# Reshaping a nanobody against a Streptomyces MarR regulator

Our target is a MarR family transcriptional regulator from Streptomyces, possibly just one domain of it.

Target sequence: MITPTKGIAPDRCLLAVGAQVLLQLDEPRSVSQTWARLKTWRAGHGHSSPVSFGWFVLALDVLYSMGAIELDQDILVARSMHAAPLER

Starting nanobody, numbered sequentially along the chain: EVQLVESGGGLVQPGGSLRLSCAASGRTFGIFAMGWFRQAPGQEREFVALIGRRLGLKDYSDSAKGRFTISRDNAKNTVYLQMNSLKPEDTGVYFCAAQDRIDVDFEYWGQGTQVTVSS

Predicted complex (target, then binder):
């Protein structure tokens, strides 16, 4: 749950969770499908702090604000973002 | 620099309904989430509901699911909590909260509004 007592910050921060969400969007998926995939992915990649659904919701808002995803009728779609100055 | 003002609390019988409101003012353009928390005497403050600013996605605590609905009026910078089927265990002070930084939890809090569910 997202509470004031979650002691954390950066490694469980919304940007980190957001990057993990983008890995789940190799193709368009519903919000619930993306959440289920994220939970499975985190379990398969070793020790991680728990992530609540509320934290996932906030991570989606961050990604949207950055232009990294869109939401269309419950379907999440990743958008390309260029992190380097180099061409494609 | 964000101020939150709650209203709508009161005394209600079990099974009744209340609608809480929270108006945000100040530097509100940076807020990306708002939510509700509650605290009963002698207990820790607990999460009730949140809503994201841009996508409007919502989350609820287990105790709120199916009975409470969070909603937002972006034009008024206001969030609401519709509480139905209230139970005595819902009694407590309800706080509105807002978050505008991705690296910290909710930073801004209202003064709270008392909700009492009693026969």
């Amino acid at each position: 749950m997202i509470t004031p007592t979650k002691g954390i910050a950066p490694d469980r921060c919304l940007l980190a969770v957001g990057a993990q969400v983008l890995l789940q969007l190799d193709e368009p998926r519903s919000v619930s499908q993306t959440w289920a995939r994220l939970k499975t992915w985190r379990a398969g990649h070793g020790h991680s702090s728990p992530v609540s659904f509320g934290w996932f919701v906030l991570a989606l808002d961050v990604l949207y604000s950055m232009g990294a995803i869109e939401l269309d009728q419950d379907i999440l779609v990743a958008r390309s973002m260029h992190a380097a100055p180099l061409e494609r | 620099e964000v101020q939150l003002v709650e209203s709508g609390g009161g005394l209600v019988q079990p099974g009744g309904s209340l609608r809480l409101s929270c108006a945000a003012s100040g530097r509100t353009f940076g807020i990306f989430a708002m939510g509700w928390f509650r605290q009963a005497p002698g207990q820790e403050r607990e999460f009730v509901a949140l809503i994201g600013r841009r996508l409007g996605l919502k989350d609820y605590s287990d105790s709120a699911k199916g009975r409470f609905t969070i909603s937002r009026d972006n034009a008024k910078n206001t969030v609401y909590l519709q509480m139905n089927s209230l139970k005595p265990e819902d009694t407590g002070v309800y706080f509105c909260a807002a978050q505008d930084r991705i690296d910290v939890d909710f930073e801004y809090w209202g003064q709270g509004t008392q909700v009492t569910v009693s026969s």

Every structure and binding effect we discuss is computed by a model rather than measured.

## Arg53Lys + Leu55Asp + Asp105Asn

We begin with the nanobody's Arg53 and Leu55, in CDR2, whose backbones hydrogen-bond to target Asp61. Leu55 also rests against target Leu60, Asp61, Tyr64 and Leu71, while Asp105 in CDR3 only grazes the target.

This mutant is predicted to bind far worse than the start. The model cannot place it reliably, but we can suspect the new aspartate, a negative charge in a greasy patch beside an acidic residue.

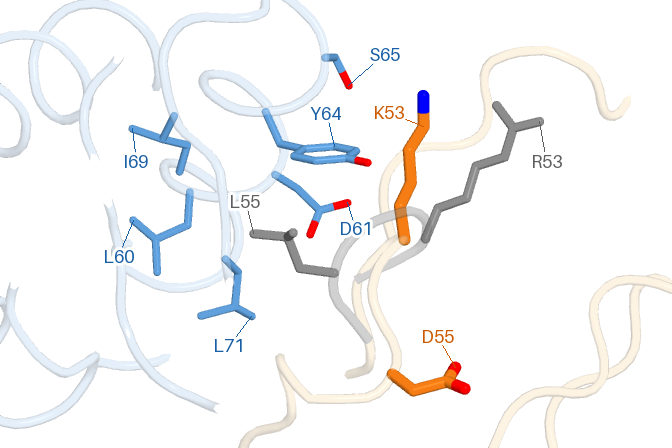
Leu55Asp and Arg53Lys overlaid on the earlier pose near target Asp61 and Tyr64, with old side chains gray, new ones orange and target residues blue. Here and below, any dashes link polar atoms that lie close in one sampled model; the text counts only contacts that most of the models share.

## Arg53Lys + Leu57Met + Asp59Leu + Gln99Gly

Along with Arg53, we change Leu57, which lies against target Val57 and Leu71, and Asp59, which sits on target Phe53 and Gly54 and hydrogen-bonds to that glycine's backbone. Gln99 brushes target Leu14 and Leu58.

Predicted affinity falls steeply, and no dependable pose emerges. Leucine cannot supply the side-chain hydrogen bond of Asp59, which may be part of the cost.

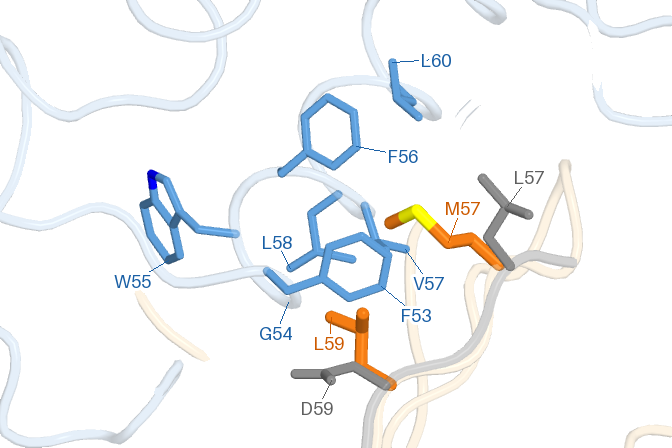
Leu57Met and Asp59Leu overlaid on the earlier pose near target Phe53, Gly54 and Val57.

## Arg54Phe + Leu57Ser + Lys58Arg

The nanobody's Arg54 leans on target Asp61 and Tyr64, bonding to Asp61 through its backbone. Leu57 spans target Val57 and Leu71, and Lys58 is peripheral.

In silico, affinity declines. Phe54 keeps the arginine's contacts and adds target Ser65, but Ser57 no longer reaches target Leu71. The pose shifts, with Val104 meeting target Leu14 and Trp55 as Phe32 and Ile102 leave Leu14. Lost nonpolar contact and the missing positive charge near target Asp61 could both matter.

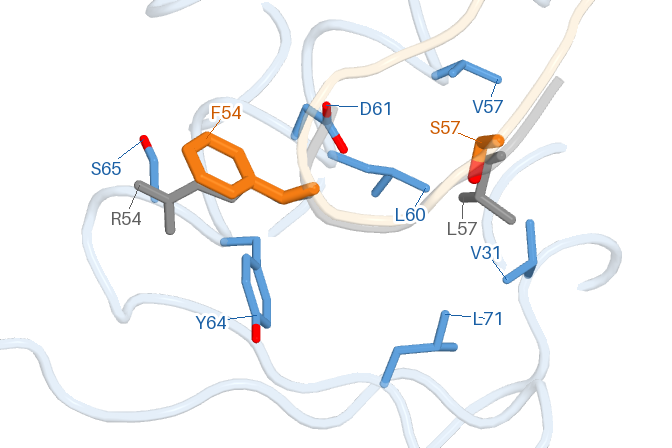
Arg54Phe and Leu57Ser with target Val57, Asp61, Tyr64 and Leu71.

## Phe32Leu + Leu57Trp + Phe106Ile

In CDR1, Phe32 covers target Leu14, Leu58 and Val62. Leu57 still bridges target Val57 and Leu71, and Phe106 has no consistent contact.

The mutant is predicted to underperform the best design so far by a wide margin, with no trustworthy placement. All the new side chains are hydrophobic, so perhaps shape is the problem, with tryptophan too large for the leucine's space.

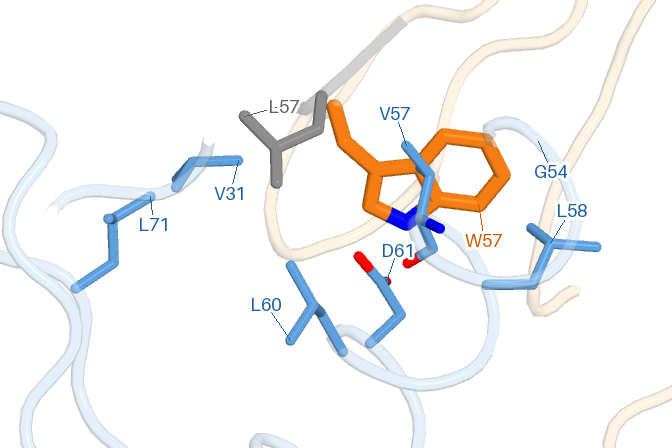
Leu57Trp overlaid on the earlier pose near target Val57, Leu60 and Leu71.

## Leu55Tyr + Asp59Tyr

Now tyrosine replaces both Leu55, in its niche among target Leu60, Tyr64 and Leu71, and Asp59, which bonds to the backbone of target Gly54.

The computed binding outlook is strongly negative. The arrangement is too uncertain to read, though large rings may crowd sites that suit shorter side chains.

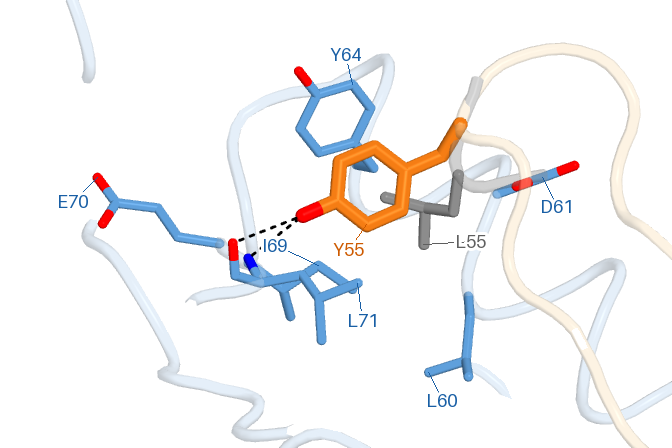
Leu55Tyr with target Leu60, Tyr64 and Leu71.

## Gly56Ile + Leu57Ile + Lys58Leu

Here are three neighbors in CDR2. Gly56 skims target Asp61, Leu57 contacts target Val57 and Leu71, and Lys58 skims target Phe53 and Val57.

These mutations hurt predicted binding badly and leave the pose unresolved. Glycine allows backbone angles that isoleucine resists, so the loop may lose its shape.

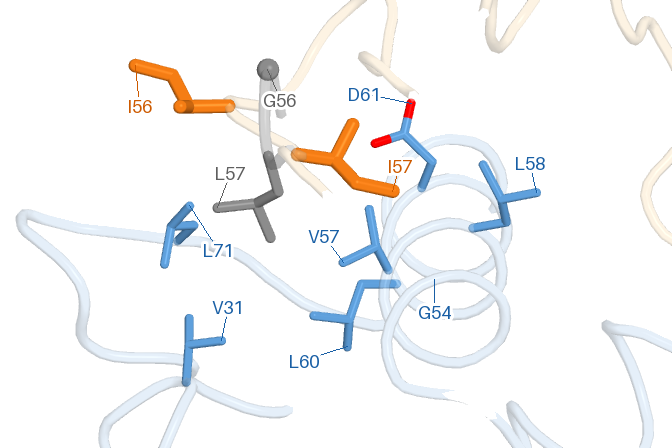
Leu57Ile and Gly56Ile overlaid on the earlier pose near target Val57, Asp61 and Leu71.

## Leu50Asn + Leu55Glu + Asp59Ser + Asp103Tyr

Leu50 and Asp59 both sit against target Gly54. Leu55 occupies its nonpolar niche beside target Asp61, and Asp103 just reaches target Ile8.

This mutant is also expected to bind much more weakly, and the model finds no convincing complex. An acid at position 55 is again a suspect, though the other mutations may contribute.

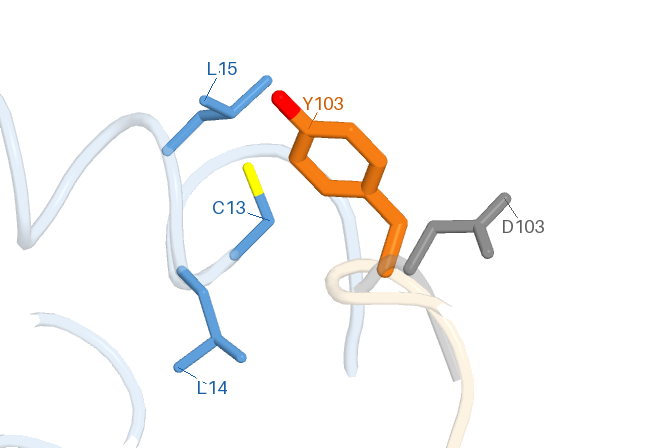
Asp103Tyr overlaid on the earlier pose near target Cys13, Leu14 and Leu15.

## Leu50Gly + Arg54Glu + Asp59Glu

We return to Leu50 and Asp59, both facing target Gly54, and to Arg54, which lies along target Asp61 and Tyr64.

Modelled affinity drops sharply, with no reliable pose. Glutamate at position 54 could repel target Asp61, and at position 59 it may be too long for the original hydrogen bond.

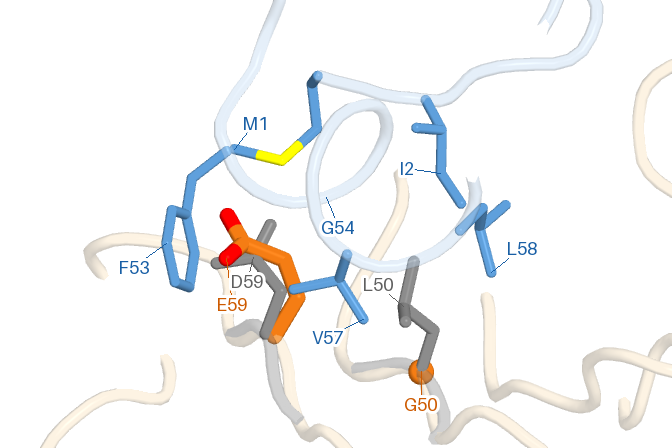
Asp59Glu and Leu50Gly overlaid on the earlier pose near target Phe53 and Gly54.

## Gly52Thr + Asp100Ala

Gly52, in CDR2, makes only glancing contact with target Asp61. Asp100, in CDR3, has no lasting partner on the target.

In silico, affinity improves, and this becomes the best design so far. Thr52 nestles against target Val57, Leu58 and Asp61 and hydrogen-bonds to Asp61, while Ala100 stays clear.

The pose shifts too. Arg54 gains a salt bridge to target Asp61 and contact with Ser65, and Leu57 reaches target Leu60. In exchange, Phe32 leaves target Leu14, Leu50 leaves target Gly54, and Arg53 loses its hydrogen bond. Threonine's methyl and hydroxyl seem well matched to this partly greasy, partly acidic spot, although we cannot separate its effect from that of Ala100.

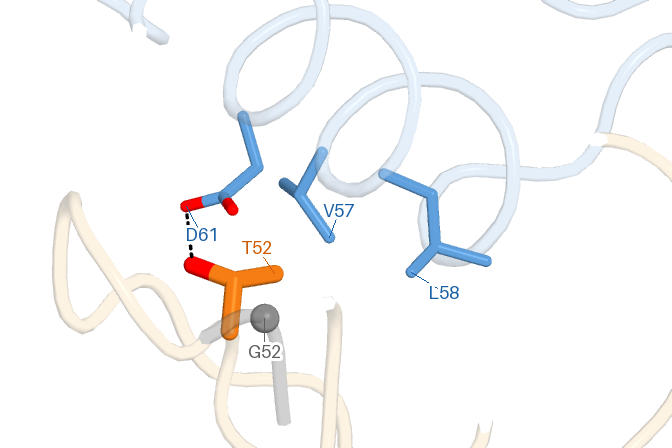
Gly52Thr with target Val57, Leu58 and Asp61.

## Arg53Ser + Gln99Asn + Ile102Leu + Val104Pro

In the new pose, Arg53 only brushes target Asp61. Gln99 rests on target Leu58, Ile102 on target Leu14 and Val62, and Val104 has no stable contact.

The mutant is predicted to outperform the best design so far, so we keep all four mutations. Ser53 and Asn99 make much the same contacts as their predecessors. Leu102 forms a backbone-to-backbone hydrogen bond with target Leu14 and lies against Leu15 and Val62, while Pro104 meets target Trp55. Together, these may seat CDR3 more firmly.

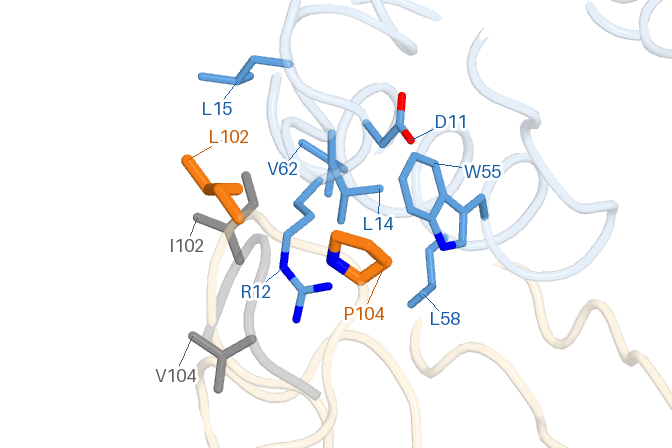
Ile102Leu and Val104Pro with target Leu14, Leu15, Trp55 and Val62.

## Ala33Val + Arg101Lys

Ala33, in CDR1, contacts target Leu58, and Arg101 lightly touches target Leu14.

The predicted outlook is negative. Both replacements keep those contacts, and Phe32 gains target Leu58 while Asn99 loses it. Valine may crowd this spot, but the contacts offer no clear explanation.

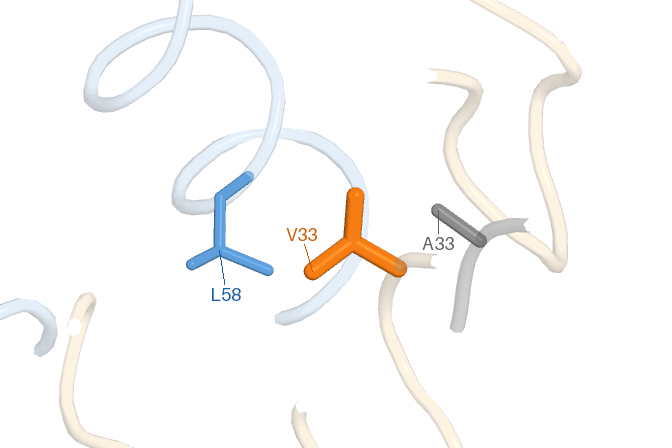
Ala33Val with target Leu58.

## Leu102Ile + Pro104Asp

Leu102 holds the backbone of target Leu14 and touches Leu15 and Val62. Pro104 lies against target Trp55.

The pair hurts computed binding. Ile102 retains target Leu15 and Val62 but loses the backbone bond, Asp104 only grazes target Lys6 and Trp55, and Asn99 slips off target Leu58. Branching close to the backbone may hinder the bond at position 102, and aspartate is probably a poorer partner than proline for the tryptophan ring.

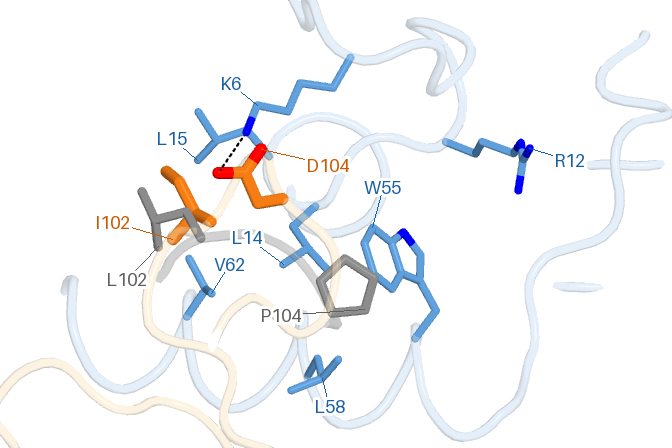
Leu102Ile and Pro104Asp with target Leu14, Leu15 and Trp55.

## Ala33Trp + Ser53Asn + Leu102Glu + Pro104Tyr

Ala33 touches target Leu58, and Ser53 skims target Asp61. Leu102 and Pro104 hold CDR3 against target Leu14, Leu15, Val62 and Trp55.

This mutant is expected to bind far worse, and its position on the target is uncertain. Plausible causes include bulk at position 33, where even valine was part of a decline, and a charge among the nonpolar neighbors of position 102.

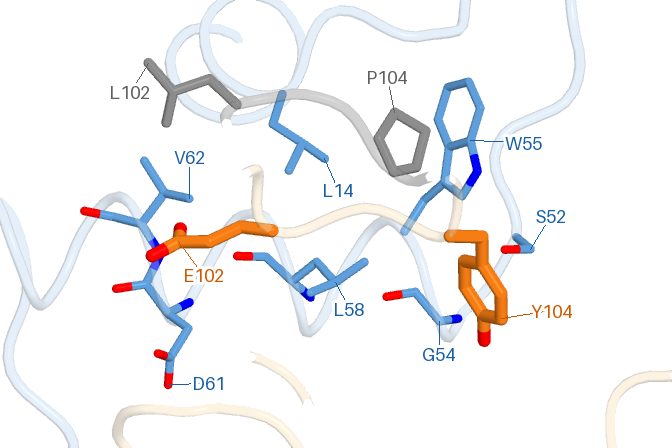
Pro104Tyr and Leu102Glu overlaid on the earlier pose near target Leu14, Trp55 and Val62.

## Ser53Asn + Leu55Arg + Leu57Ile + Arg101Val

Ser53 and Arg101 make only light contacts. Leu55 sits among target Leu60, Tyr64 and Leu71, and Leu57 now lies on target Val57 and Leu60.

Predicted affinity falls a long way, without a credible pose. Despite the nearby target Asp61, a positive charge at position 55 seems no more welcome than a negative one, suggesting that this niche favors nonpolar fit.

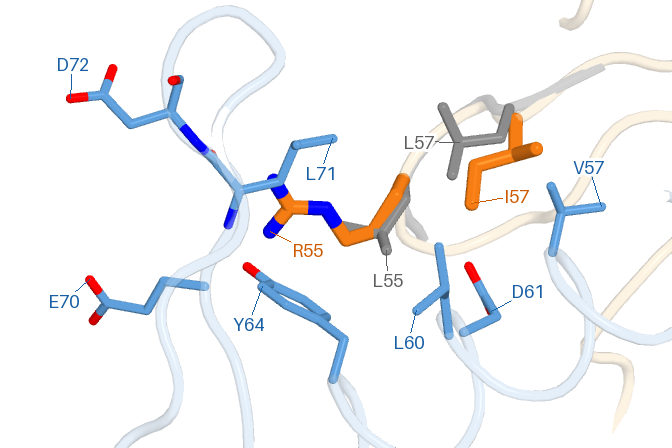
Leu55Arg and Leu57Ile overlaid on the earlier pose near target Leu60, Asp61, Tyr64 and Leu71.

## Phe32Arg + Leu102Asn

Phe32 now rests on target Asp61 and Val62. Leu102 bonds to the backbone of target Leu14, with its side chain against Leu15 and Val62.

In silico, affinity declines. Arg32 keeps only target Val62. Asn102 preserves the backbone bond but loses the side-chain contacts, which suggests that the bond alone does not replace a leucine.

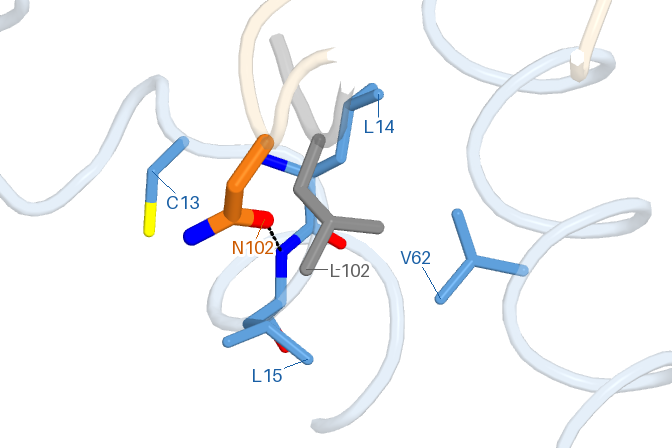
Leu102Asn with target Leu14, Leu15 and Val62.

## Thr52Lys + Lys58Met + Asp59Leu

Thr52 touches target Val57 and hydrogen-bonds to Asp61. Lys58 brushes target Phe53, and Asp59 bonds to the backbone of target Gly54.

The mutant is predicted to fall far short of the best design so far, and cannot be placed with confidence. Lysine may be too long for the threonine's space, and leucine again removes the hydrogen-bonding group at position 59.

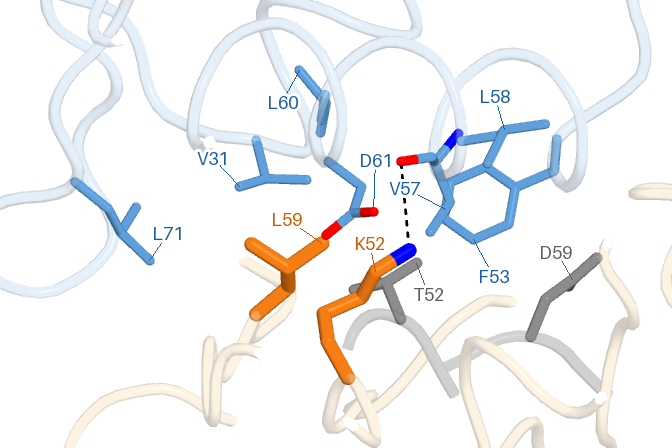
Thr52Lys and Asp59Leu with target Phe53, Val57 and Asp61.

## Phe32Asn + Lys58Thr + Arg101Gly

Phe32 lies against target Asp61 and Val62, while Lys58 and Arg101 just reach target Phe53 and Leu14, respectively.

The computed outlook is positive, and we carry all three mutations forward. Each new residue touches the target only lightly, and Leu102 loses target Val62, but Arg54 gains a hydrogen bond to the backbone of target Asp61. Trimming these side chains may let CDR2 settle more closely, although the contacts explain the gain only in part.

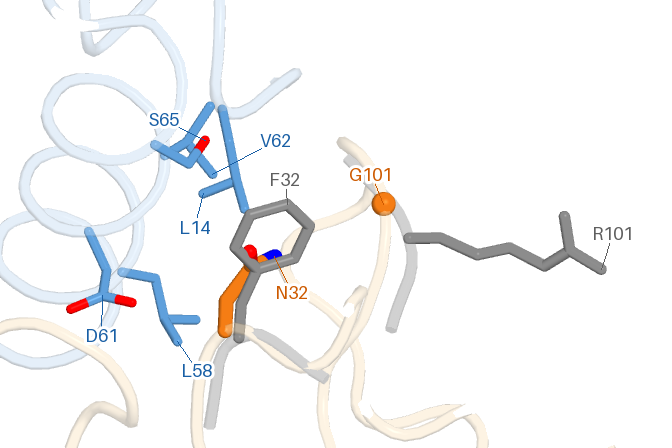
Phe32Asn and Arg101Gly with target Leu14, Leu58, Asp61 and Val62.

## Arg54Tyr + Leu55Trp + Leu57Tyr

Arg54 now holds target Asp61 through hydrogen bonds and a salt bridge, and lies along Tyr64 and Ser65. Leu55 and Leu57 share target Leu71, and also contact Leu60 and Val57, respectively.

These aromatic replacements hurt predicted binding severely, leaving no dependable pose. Tyrosine cannot form the salt bridge, and the large rings probably overfill the leucine sites.

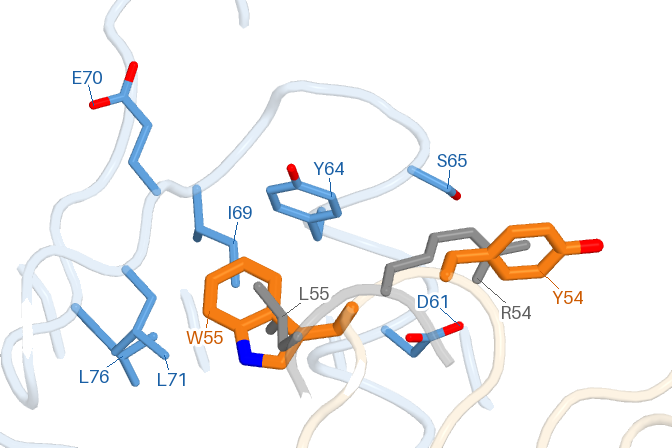
Leu55Trp and Arg54Tyr with target Asp61, Tyr64, Ser65 and Leu71.

## Leu55Ile + Gly101Trp + Pro104Gln

Leu55 sits among target Leu60, Tyr64 and Leu71. Gly101 skims target Leu14 and Val62, and Pro104 rests on target Leu14 and Trp55.

This mutant is predicted to bind worse than the best design so far. Ile55 keeps the leucine's contacts and adds target Asp61, Trp101 only brushes target Leu14, and Gln104 retains just a light touch on target Trp55. Asn32 and Leu102 gain target Val62, but Arg54 loses its bond to the backbone of target Asp61. Losing that bond and the proline's contacts may outweigh the gains.

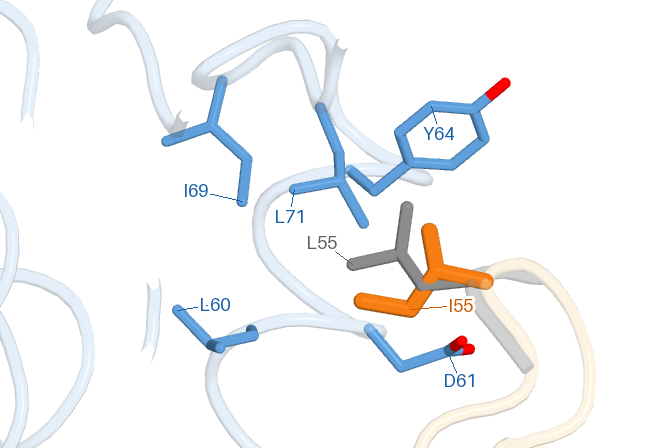
Leu55Ile with target Leu60, Asp61, Tyr64 and Leu71.

## What the predictions favor

The best design overall combines Gly52Thr + Asp100Ala, Arg53Ser + Gln99Asn + Ile102Leu + Val104Pro, and Phe32Asn + Lys58Thr + Arg101Gly. It is predicted to bind far better than the start, with a confidently modelled interface.

Final sequence: EVQLVESGGGLVQPGGSLRLSCAASGRTFGINAMGWFRQAPGQEREFVALITSRLGLTDYSDSAKGRFTISRDNAKNTVYLQMNSLKPEDTGVYFCAANAGLDPDFEYWGQGTQVTVSS

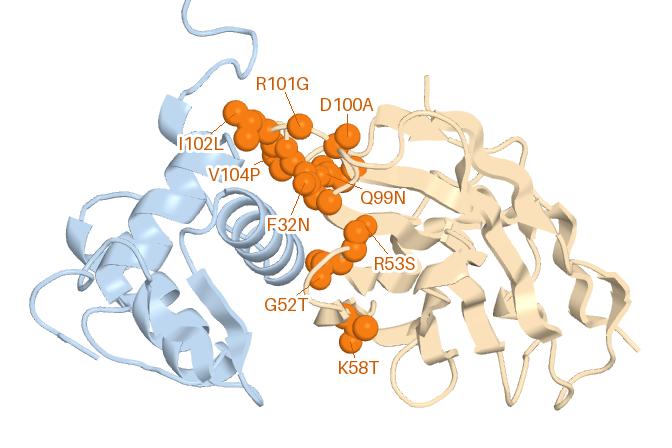
The whole final complex, with the target pale blue, the nanobody pale orange and side chains that differ from the start as orange spheres.

So what does this target want? Since the mutations came in groups, our lessons about single positions are inferences. The predictions favor a CDR2 that surrounds target Asp61, using a small hydrogen-bonding threonine at 52, a positively charged arginine at 54, and the backbone of 54 and 55. They favor leucines at 55 and 57 for the nonpolar surface of target Val57, Leu60, Tyr64 and Leu71, and aspartate at 59 for the backbone of target Gly54.

In CDR3, they favor Asn99 against target Leu58, Leu102 for the backbone of target Leu14 and the side chain of Leu15, and Pro104 against target Leu14 and Trp55. Modest side chains suit nanobody positions 32, 33 and 101.

They argue against charges at 55, large rings at 55 or 57, polar replacements at 102 or 104, and giving up Arg54 or Asp59.